The target is an Hpt domain-containing protein from a Verrucomicrobiota bacterium.

Target sequence: MGSIHSDPRQLPLLDYHQLETFAVIGVADYLRLLTEVIEDIPKQMDQIRAAIQEGNVPQILARAHGLRGLVAYFGCVAMTESLAQLEKQEHFPPAQATAIHAELQSVWQQSLAALNAWQQSLPSSSP

Starting nanobody, numbered sequentially along the chain: EVQLVESGGGLVQAGGSLRLSCVASGITYSLDAMAWYRQPPGNERDWVATILDGFTYYADSVKGRFTVSRDNAKNTLYLQMNSLEPEDTATYYCWDFDNKIWGQGTLVTVSS

Predicted starting complex, target first:
Amino acid sequence: MGSIHSDPRQLPLLDYHQLETFAVIGVADYLRLLTEVIEDIPKQMDQIRAAIQEGNVPQILARAHGLRGLVAYFGCVAMTESLAQLEKQEHFPPAQATAIHAELQSVWQQSLAALNAWQQSLPSSSP
Amino acid sequence: EVQLVESGGGLVQAGGSLRLSCVASGITYSLDAMAWYRQPPGNERDWVATILDGFTYYADSVKGRFTVSRDNAKNTLYLQMNSLEPEDTATYYCWDFDNKIWGQGTLVTVSS
């Protein structure tokens, strides 16, 4: 029920079908993996920022592509789209590094909140 | 059909090392999203390590001691296990997230 407070600019955050497919191994095992992935994603975004600061366009594109693939496994639609749009940029002025990182961080924070809410809606895994 | 076969298990003393292999067979196979799990005797299956394309993740109990890797030319997933402890005793399984199949398992016994 609880989606009556839609923000008109709110983007689709998660593909719940994809999440359920990946969680088929078991909720407890999925949550342990997700915990590690959640800790890694900010580090990956920091590496994108660093690559922009260095003007290393091949590294920017490779890291954005890799991170897009990673978050797609967990159904993170908004993150996937943001990273796909980053991959399409023609120019990466180093002065934009902080702004690009802040935009990715904002989408990630919303995605993480949605992931946490999804996790709380699951029944406990049982042995 | 697609099959996963683990090997490399055996008896080893605490502090020792083993390398497990998981060989995938089939017409076309990719090791993009793979994991290692283990089942200690009399206990439930427990997550060990996952590889998602170029990203690797580990359970806290094995971080720094175990390394997952793959050789796509050989269709083989590896688990390098160092500094083994008796608590690592288990049957080790590989799992393929894309094909949703398990291997048959390989037994690792770590004696004190």
């Amino acid at each position: 029920m609880g989606s009556i407070h839609s923000d008109p600019r709110q983007l689709p955050l998660l593909d719940y079908h994809q999440l359920e497919t990946f969680a088929v191994i078991g909720v407890a095992d999925y949550l342990r993996l997700l915990t590690e992935v959640i800790e890694d994603i900010p580090k990956q975004m920091d590496q994108i920022r660093a690559a922009i600061q260095e003007g290393n366009v091949p590294q920017i594109l490779a890291r954005a592509h890799g991170l897009r693939g990673l978050v797609a496994y967990f159904g993170c639609v908004a993150m996937t789209e943001s990273l796909a749009q980053l991959e399409k940029q023609e120019h990466f002025p180093p002065a934009q590094a902080t702004a690009i990182h802040a935009e990715l961080q904002s989408v990630w924070q919303q995605s993480l909140a949605a992931l946490n809410a999804w996790q709380q809606s699951l029944p406990s895994s049982s042995p | 059909e697609v099959q996963l076969v683990e090997s490399g298990g055996g008896l080893v003393q605490a502090g020792g090392s083993l390398r497990l292999s998981c060989v995938a067979s089939g017409i076309t196979y990719s090791l993009d999203a793979m994991a290692w799990y283990r089942q200690p005797p009399g206990n439930e299956r427990d997550w060990v390590a996952t590889i998602l394309d170029g990203f690797t993740y580990y359970a806290d109990s094995v971080k720094g001691r175990f390394t997952v890797s793959r050789d796509n030319a050989k269709n083989t997933l590896y688990l390098q296990m160092n500094s083994l402890e008796p608590e690592d005793t288990a049957t080790y399984y590989c799992w393929d997230f894309d094909n949703k199949i398990w291997g048959q398992g390989t037994l690792v016994t770590v004696s004190s």

Every structure and binding effect described here is computed rather than measured.

## Position 52

The binder's Leu52, in CDR2, rests against the target's Phe22, Leu70, Tyr73 and Phe74. What does L52I do? Predicted affinity is essentially unchanged, and the starting design remains the current lead. Isoleucine keeps all but Phe22, suggesting that this hydrophobic patch accepts either shape.

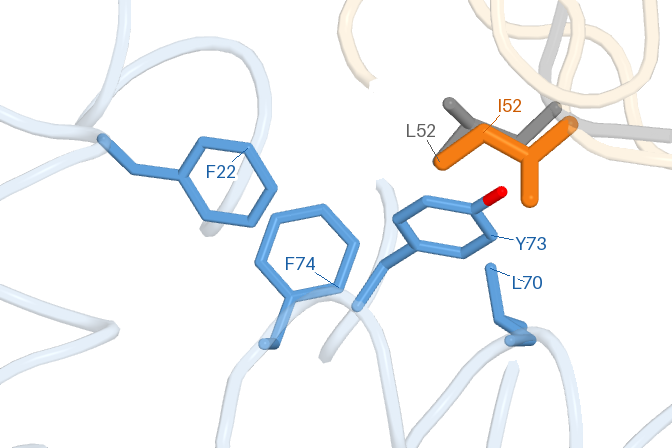
L52I beside target Phe22, Leu70, Tyr73 and Phe74, with the old side chain gray, the new one orange and target residues blue. Each close-up shows one of several predicted models, with close polar atoms joined by dashes; a bond that most other predictions lack is treated as absent in the text.

## Position 53

Next door, Asp53 only grazes the target's Tyr73. How does D53L fare? It is expected to enhance affinity and becomes the current lead. Leucine lies against target Gly69 and Tyr73, although the binder's Leu52 loses Tyr73. Glycine has no side chain, so it probably leaves a surface that leucine covers better than a charged group can.

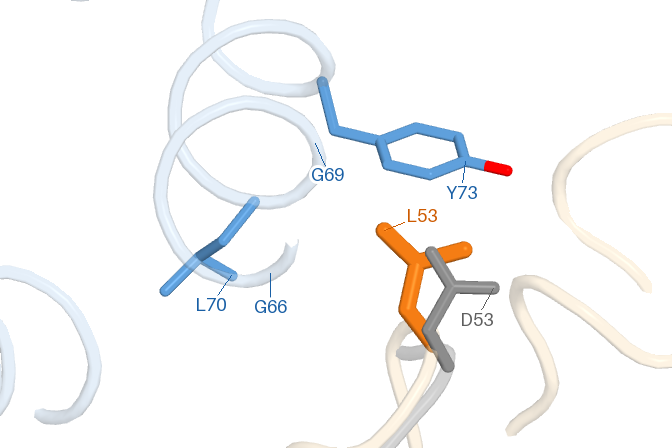
D53L with target Gly66, Gly69, Leu70 and Tyr73.

## Position 100

Lys100, in CDR3, touches the target's Thr21 and Val24. What happens with K100Y? The variant is a poorer predicted binder and is dropped. Tyrosine meets target Ile25 instead, and the pose shifts. New contacts form, but the salt bridge from binder Asp46 to target Arg32 breaks. Perhaps the ring cannot fit without moving the whole nanobody.

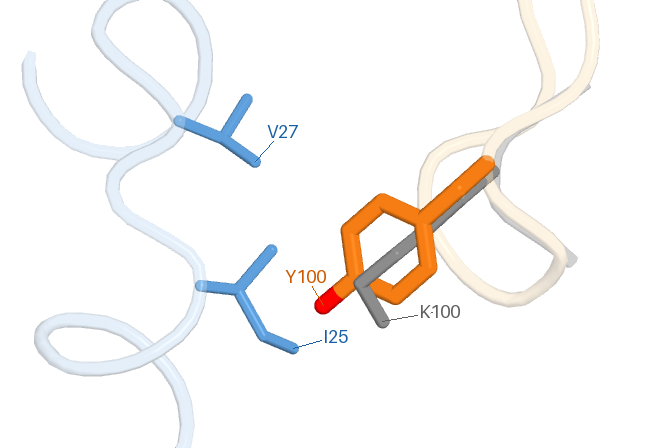
K100Y near target Ile25 and Val27, with the old binder laid onto the new pose.

## Positions 52 and 97

Leu52 now touches the target's Phe22, Leu70 and Phe74, while Phe97, in CDR3, touches its Phe22 and Ile25. What if L52I and F97Y come together? The predicted effect is positive, and both swaps enter the current lead. Ile52 adds Tyr73, Tyr97 keeps only Phe22, and the binder's Trp47 gains target Asp29. The earlier neutral result for L52I points toward tyrosine, but this pair cannot settle the credit.

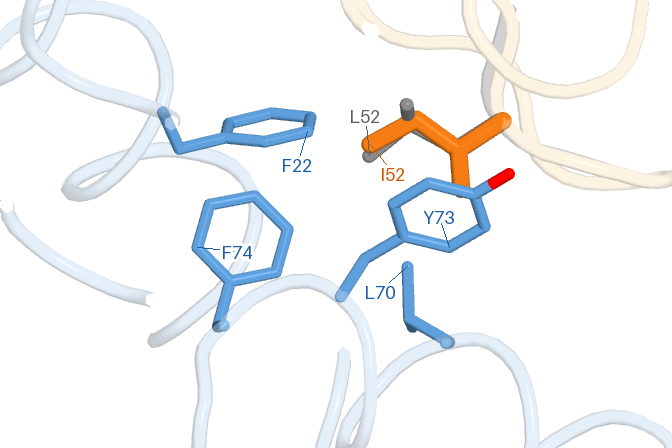
L52I with target Phe22, Leu70, Tyr73 and Phe74.

## Back to position 53

Leu53 covers the target's Gly69 and Tyr73. What about L53H? By the model, this variant is less likely to bind, so leucine stays. Histidine keeps both partners, and the binder's Phe55 even gains target Leu67. The contacts do not explain the loss, though a polar ring may suit this surface less well.

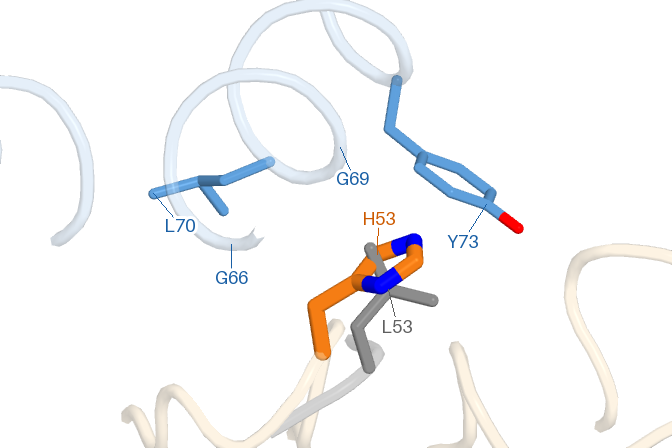
L53H with target Gly66, Gly69, Leu70 and Tyr73.

## Position 50

Thr50, in CDR2, sits against the target's Leu33. Where does T50L take us? It is expected to be a much weaker binder and is discarded. Leucine still reaches Leu33, but binder Trp47 loses target Arg32, and binder Ile52 loses target Phe22. The larger side chain probably crowds its neighbours.

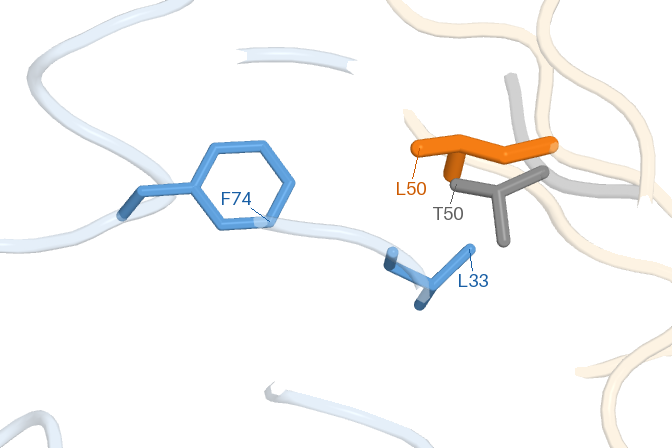
T50L beside target Leu33 and Phe74.

## Position 97

Tyr97 leans on the target's Phe22. What follows from Y97E? The variant is about as likely to bind, by the model, and tyrosine is retained. Glutamate also touches Phe22, while the binder's Ile52 loses it and the binder's Trp47 gains a backbone hydrogen bond with target Asp29. An aromatic ring seems dispensable here.

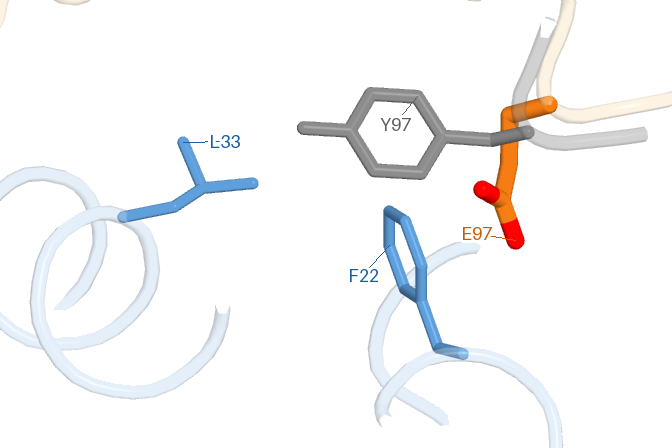
Y97E beside target Phe22 and Leu33.

## Position 98

Asp98, in CDR3, both presses against and hydrogen-bonds to the target's Tyr73. Does D98N change anything? The predicted effect is neutral, and the current lead stands. Asparagine keeps the hydrogen bond but not the packing, so the negative charge appears unnecessary.

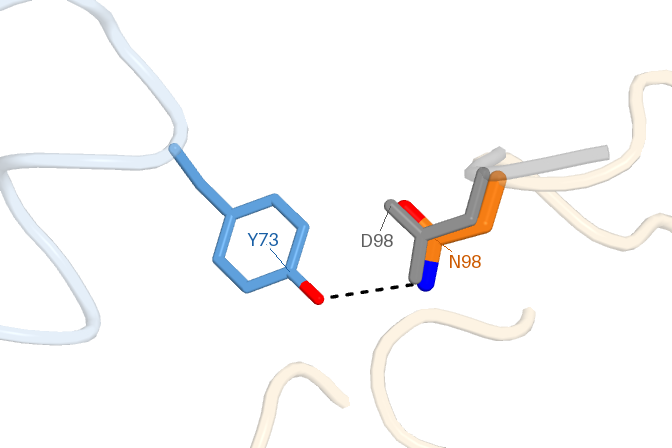
D98N beside target Tyr73.

## Position 57

Tyr57, in CDR2, spans the target's Leu33, Glu36, Val37, Asp40 and Leu70, hydrogen-bonding to Asp40. What would Y57D do? It is expected to reduce affinity sharply and is not kept. No reliable pose emerges. Aspartate removes the broad ring and would bring negative charge near two acidic target residues, and either could be costly.

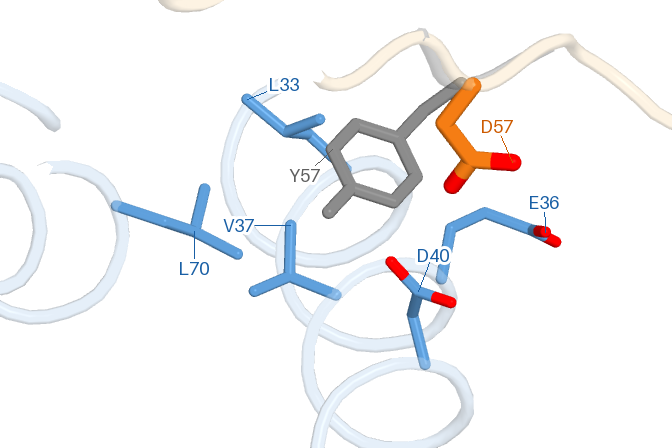
Y57D laid onto the earlier design's pose, with target Leu33, Glu36, Val37, Asp40 and Leu70.

## Position 33

The binder's Ala33, in CDR1, touches only the target's Tyr73. How does A33M compare? It is a better predicted binder and takes over as the current lead. Methionine keeps Tyr73 and reaches target Phe22, which the binder's Ile52 gives up. Its long, flexible side chain plausibly fills space beside the two rings that alanine leaves empty.

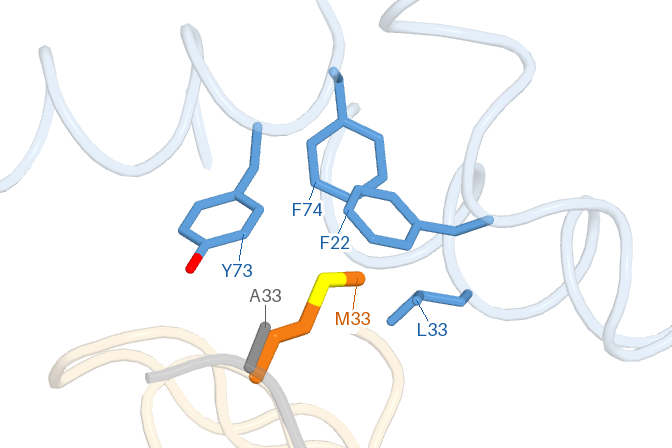
A33M with target Phe22, Leu33, Tyr73 and Phe74.

## Back to position 97

Tyr97 still rests on the target's Phe22. What does the reversal Y97F tell us? The predicted effect is negative, so tyrosine stays. Phenylalanine touches both Phe22 and Ile25, so an extra contact is no guarantee of improvement. This variant isolates the hydroxyl and supports a role for F97Y in the earlier pair. Since glutamate is also tolerated, the position may prefer a polar tip.

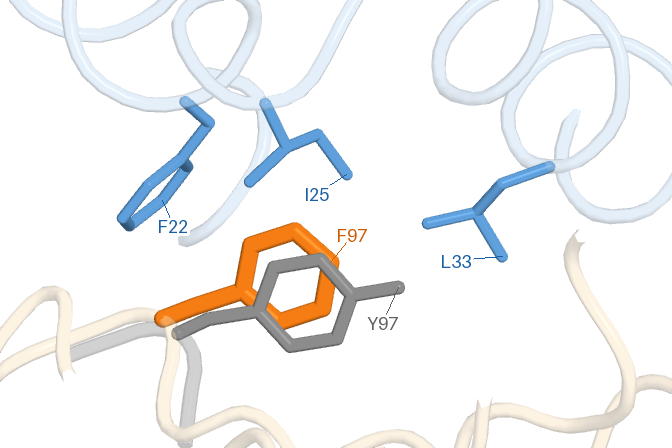
Y97F with target Phe22, Ile25 and Leu33.

## Positions 33 and 100

Met33 contacts the target's Phe22 and Tyr73, and Lys100 contacts its Val24. What comes of M33I with K100M? The variant is far less likely to bind, by the model, and neither swap is kept. Ile33 retains both partners, Met100 only brushes target Thr21 and Val24, and the binder's Asp98 loses its hydrogen bond to Tyr73. Branching at 33 or lost charge at 100 could be responsible, but we cannot separate them.

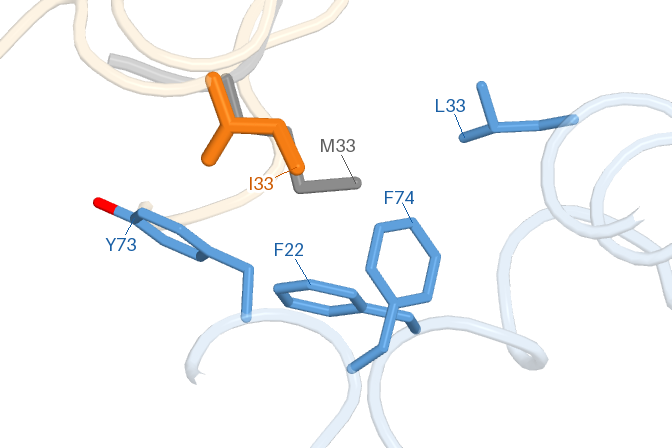
M33I with target Phe22, Leu33, Tyr73 and Phe74.

## Positions 53 and 58

Leu53 lies on the target's Gly69 and Tyr73, while Tyr58, in CDR2, hardly reaches its Glu36. What if we combine L53F and Y58G? The result is a much poorer predicted binder, and both are set aside. Phe53 keeps only Gly69, and Gly58 remains marginal. Elsewhere, binder Lys100 trades target Val24 for Thr21, and binder Trp102 loses target Ile25. The ring may fit badly, or glycine may loosen the backbone.

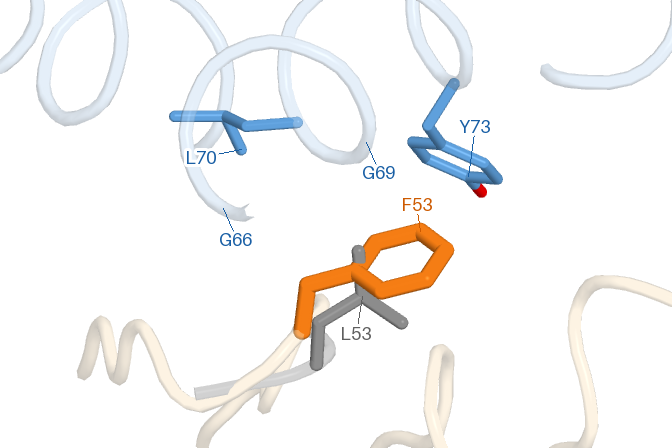
L53F with target Gly66, Gly69, Leu70 and Tyr73.

## Methionine at 53

With Leu53 still against the target's Gly69 and Tyr73, how does L53M do? It is expected to reduce affinity greatly, leaving the current lead in place. Methionine holds both contacts, yet the binder's Tyr37 and Trp102 lose target Ile25, despite new contacts for its Phe55 and Tyr97. Hydrophobicity alone seems insufficient, and leucine's compact, branched shape may matter.

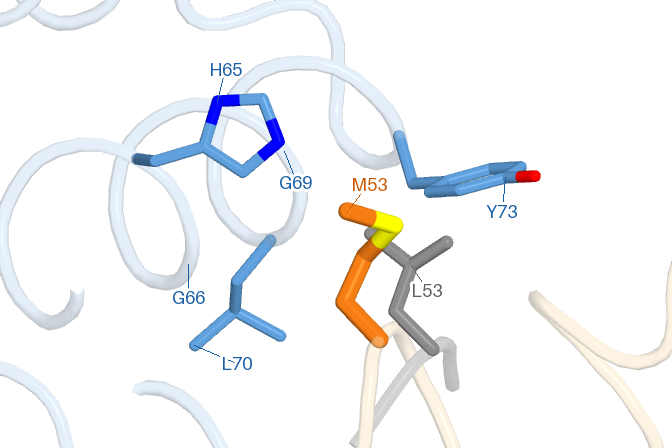
L53M with target His65, Gly66, Gly69, Leu70 and Tyr73.

## Back to position 57

Tyr57 lies across the target's Leu33, Glu36, Val37 and Asp40, with its hydrogen bond to Asp40. What does Y57R bring? This variant is expected to be a far weaker binder and is dropped. The model cannot place it with confidence, although arginine's charge complements the nearby acids. With both charges faring badly, the likely need is for tyrosine's flat ring, perhaps with its hydroxyl.

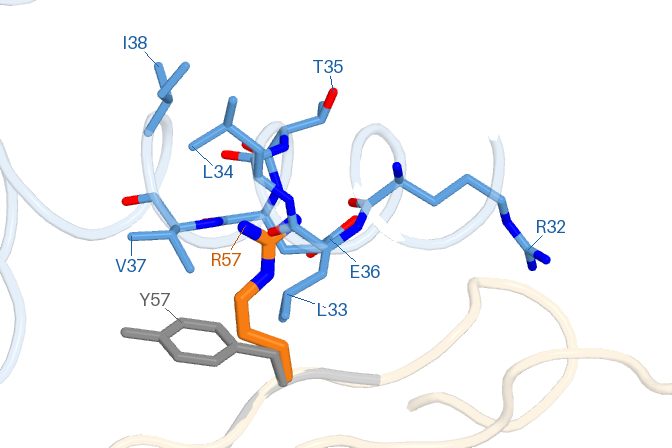
Y57R laid onto the earlier design's pose, with target residues including Arg32, Leu33, Glu36 and Val37.

## Positions 32 and 58

The binder's Asp32, in CDR1, skims the target's Tyr73, as Tyr58 skims its Glu36. What do D32E and Y58F do together? Predicted affinity holds roughly level, and neither is adopted. The longer Glu32 contacts and hydrogen-bonds to Tyr73, while Phe58 stays peripheral. The new bond may merely replace one to water.

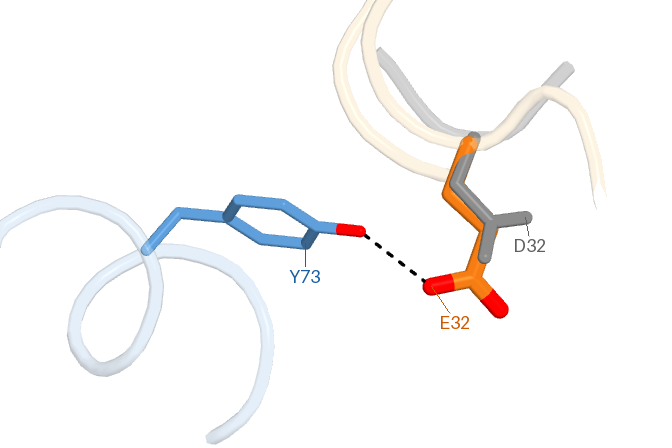
D32E beside target Tyr73.

## Position 58

Tyr58 makes only glancing contact with the target's Glu36. What happens with Y58A? It is neither a better nor a poorer predicted binder, so the current lead stands. Alanine is just as peripheral. Losing the ring therefore probably does not explain the result for L53F with Y58G, though glycine's flexibility remains a suspect alongside Phe53.

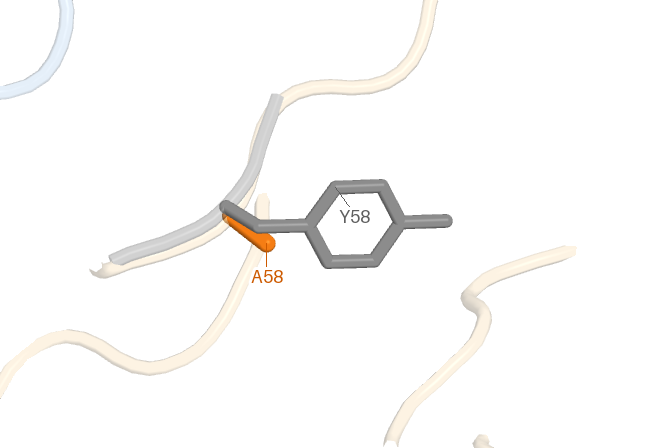
Y58A, with no target residue close enough to be drawn.

## What the target wants

The best design carries A33M, L52I, D53L and F97Y. It has a confidently modelled interface and is expected to be a much stronger binder than the start.

Final sequence: EVQLVESGGGLVQAGGSLRLSCVASGITYSLDMMAWYRQPPGNERDWVATIILGFTYYADSVKGRFTVSRDNAKNTLYLQMNSLEPEDTATYYCWDYDNKIWGQGTLVTVSS

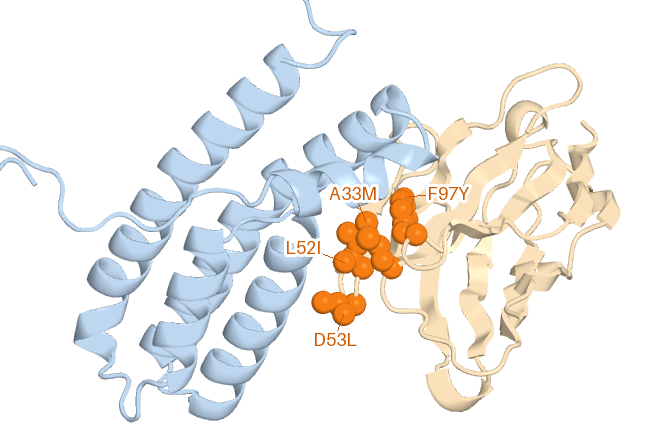
The final complex, with the target pale blue, the binder pale orange and side chains that differ from the start as orange spheres.

The predictions favor nonpolar cover for the target's helical surface around Phe22, Gly69, Leu70, Tyr73 and Phe74. On the binder, that means methionine at 33, leucine or isoleucine at 52, and specifically leucine at 53. They also favor Tyr57 across target Leu33 to Asp40, small Thr50 against target Leu33, a polar tip at 97, a hydrogen-bonding side chain at 98, and lysine at 100. Position 58 appears to need no ring.

The binder's Tyr37, Trp47, Phe55, Trp95 and Trp102 supply further packing, and its Asp46 and Lys63 form salt bridges with target Arg32 and Glu36, though none of these is tested by a swap. The predictions argue against either charge at 57, extra bulk at 50, aspartate, histidine or methionine at 53, phenylalanine at 97 and tyrosine at 100.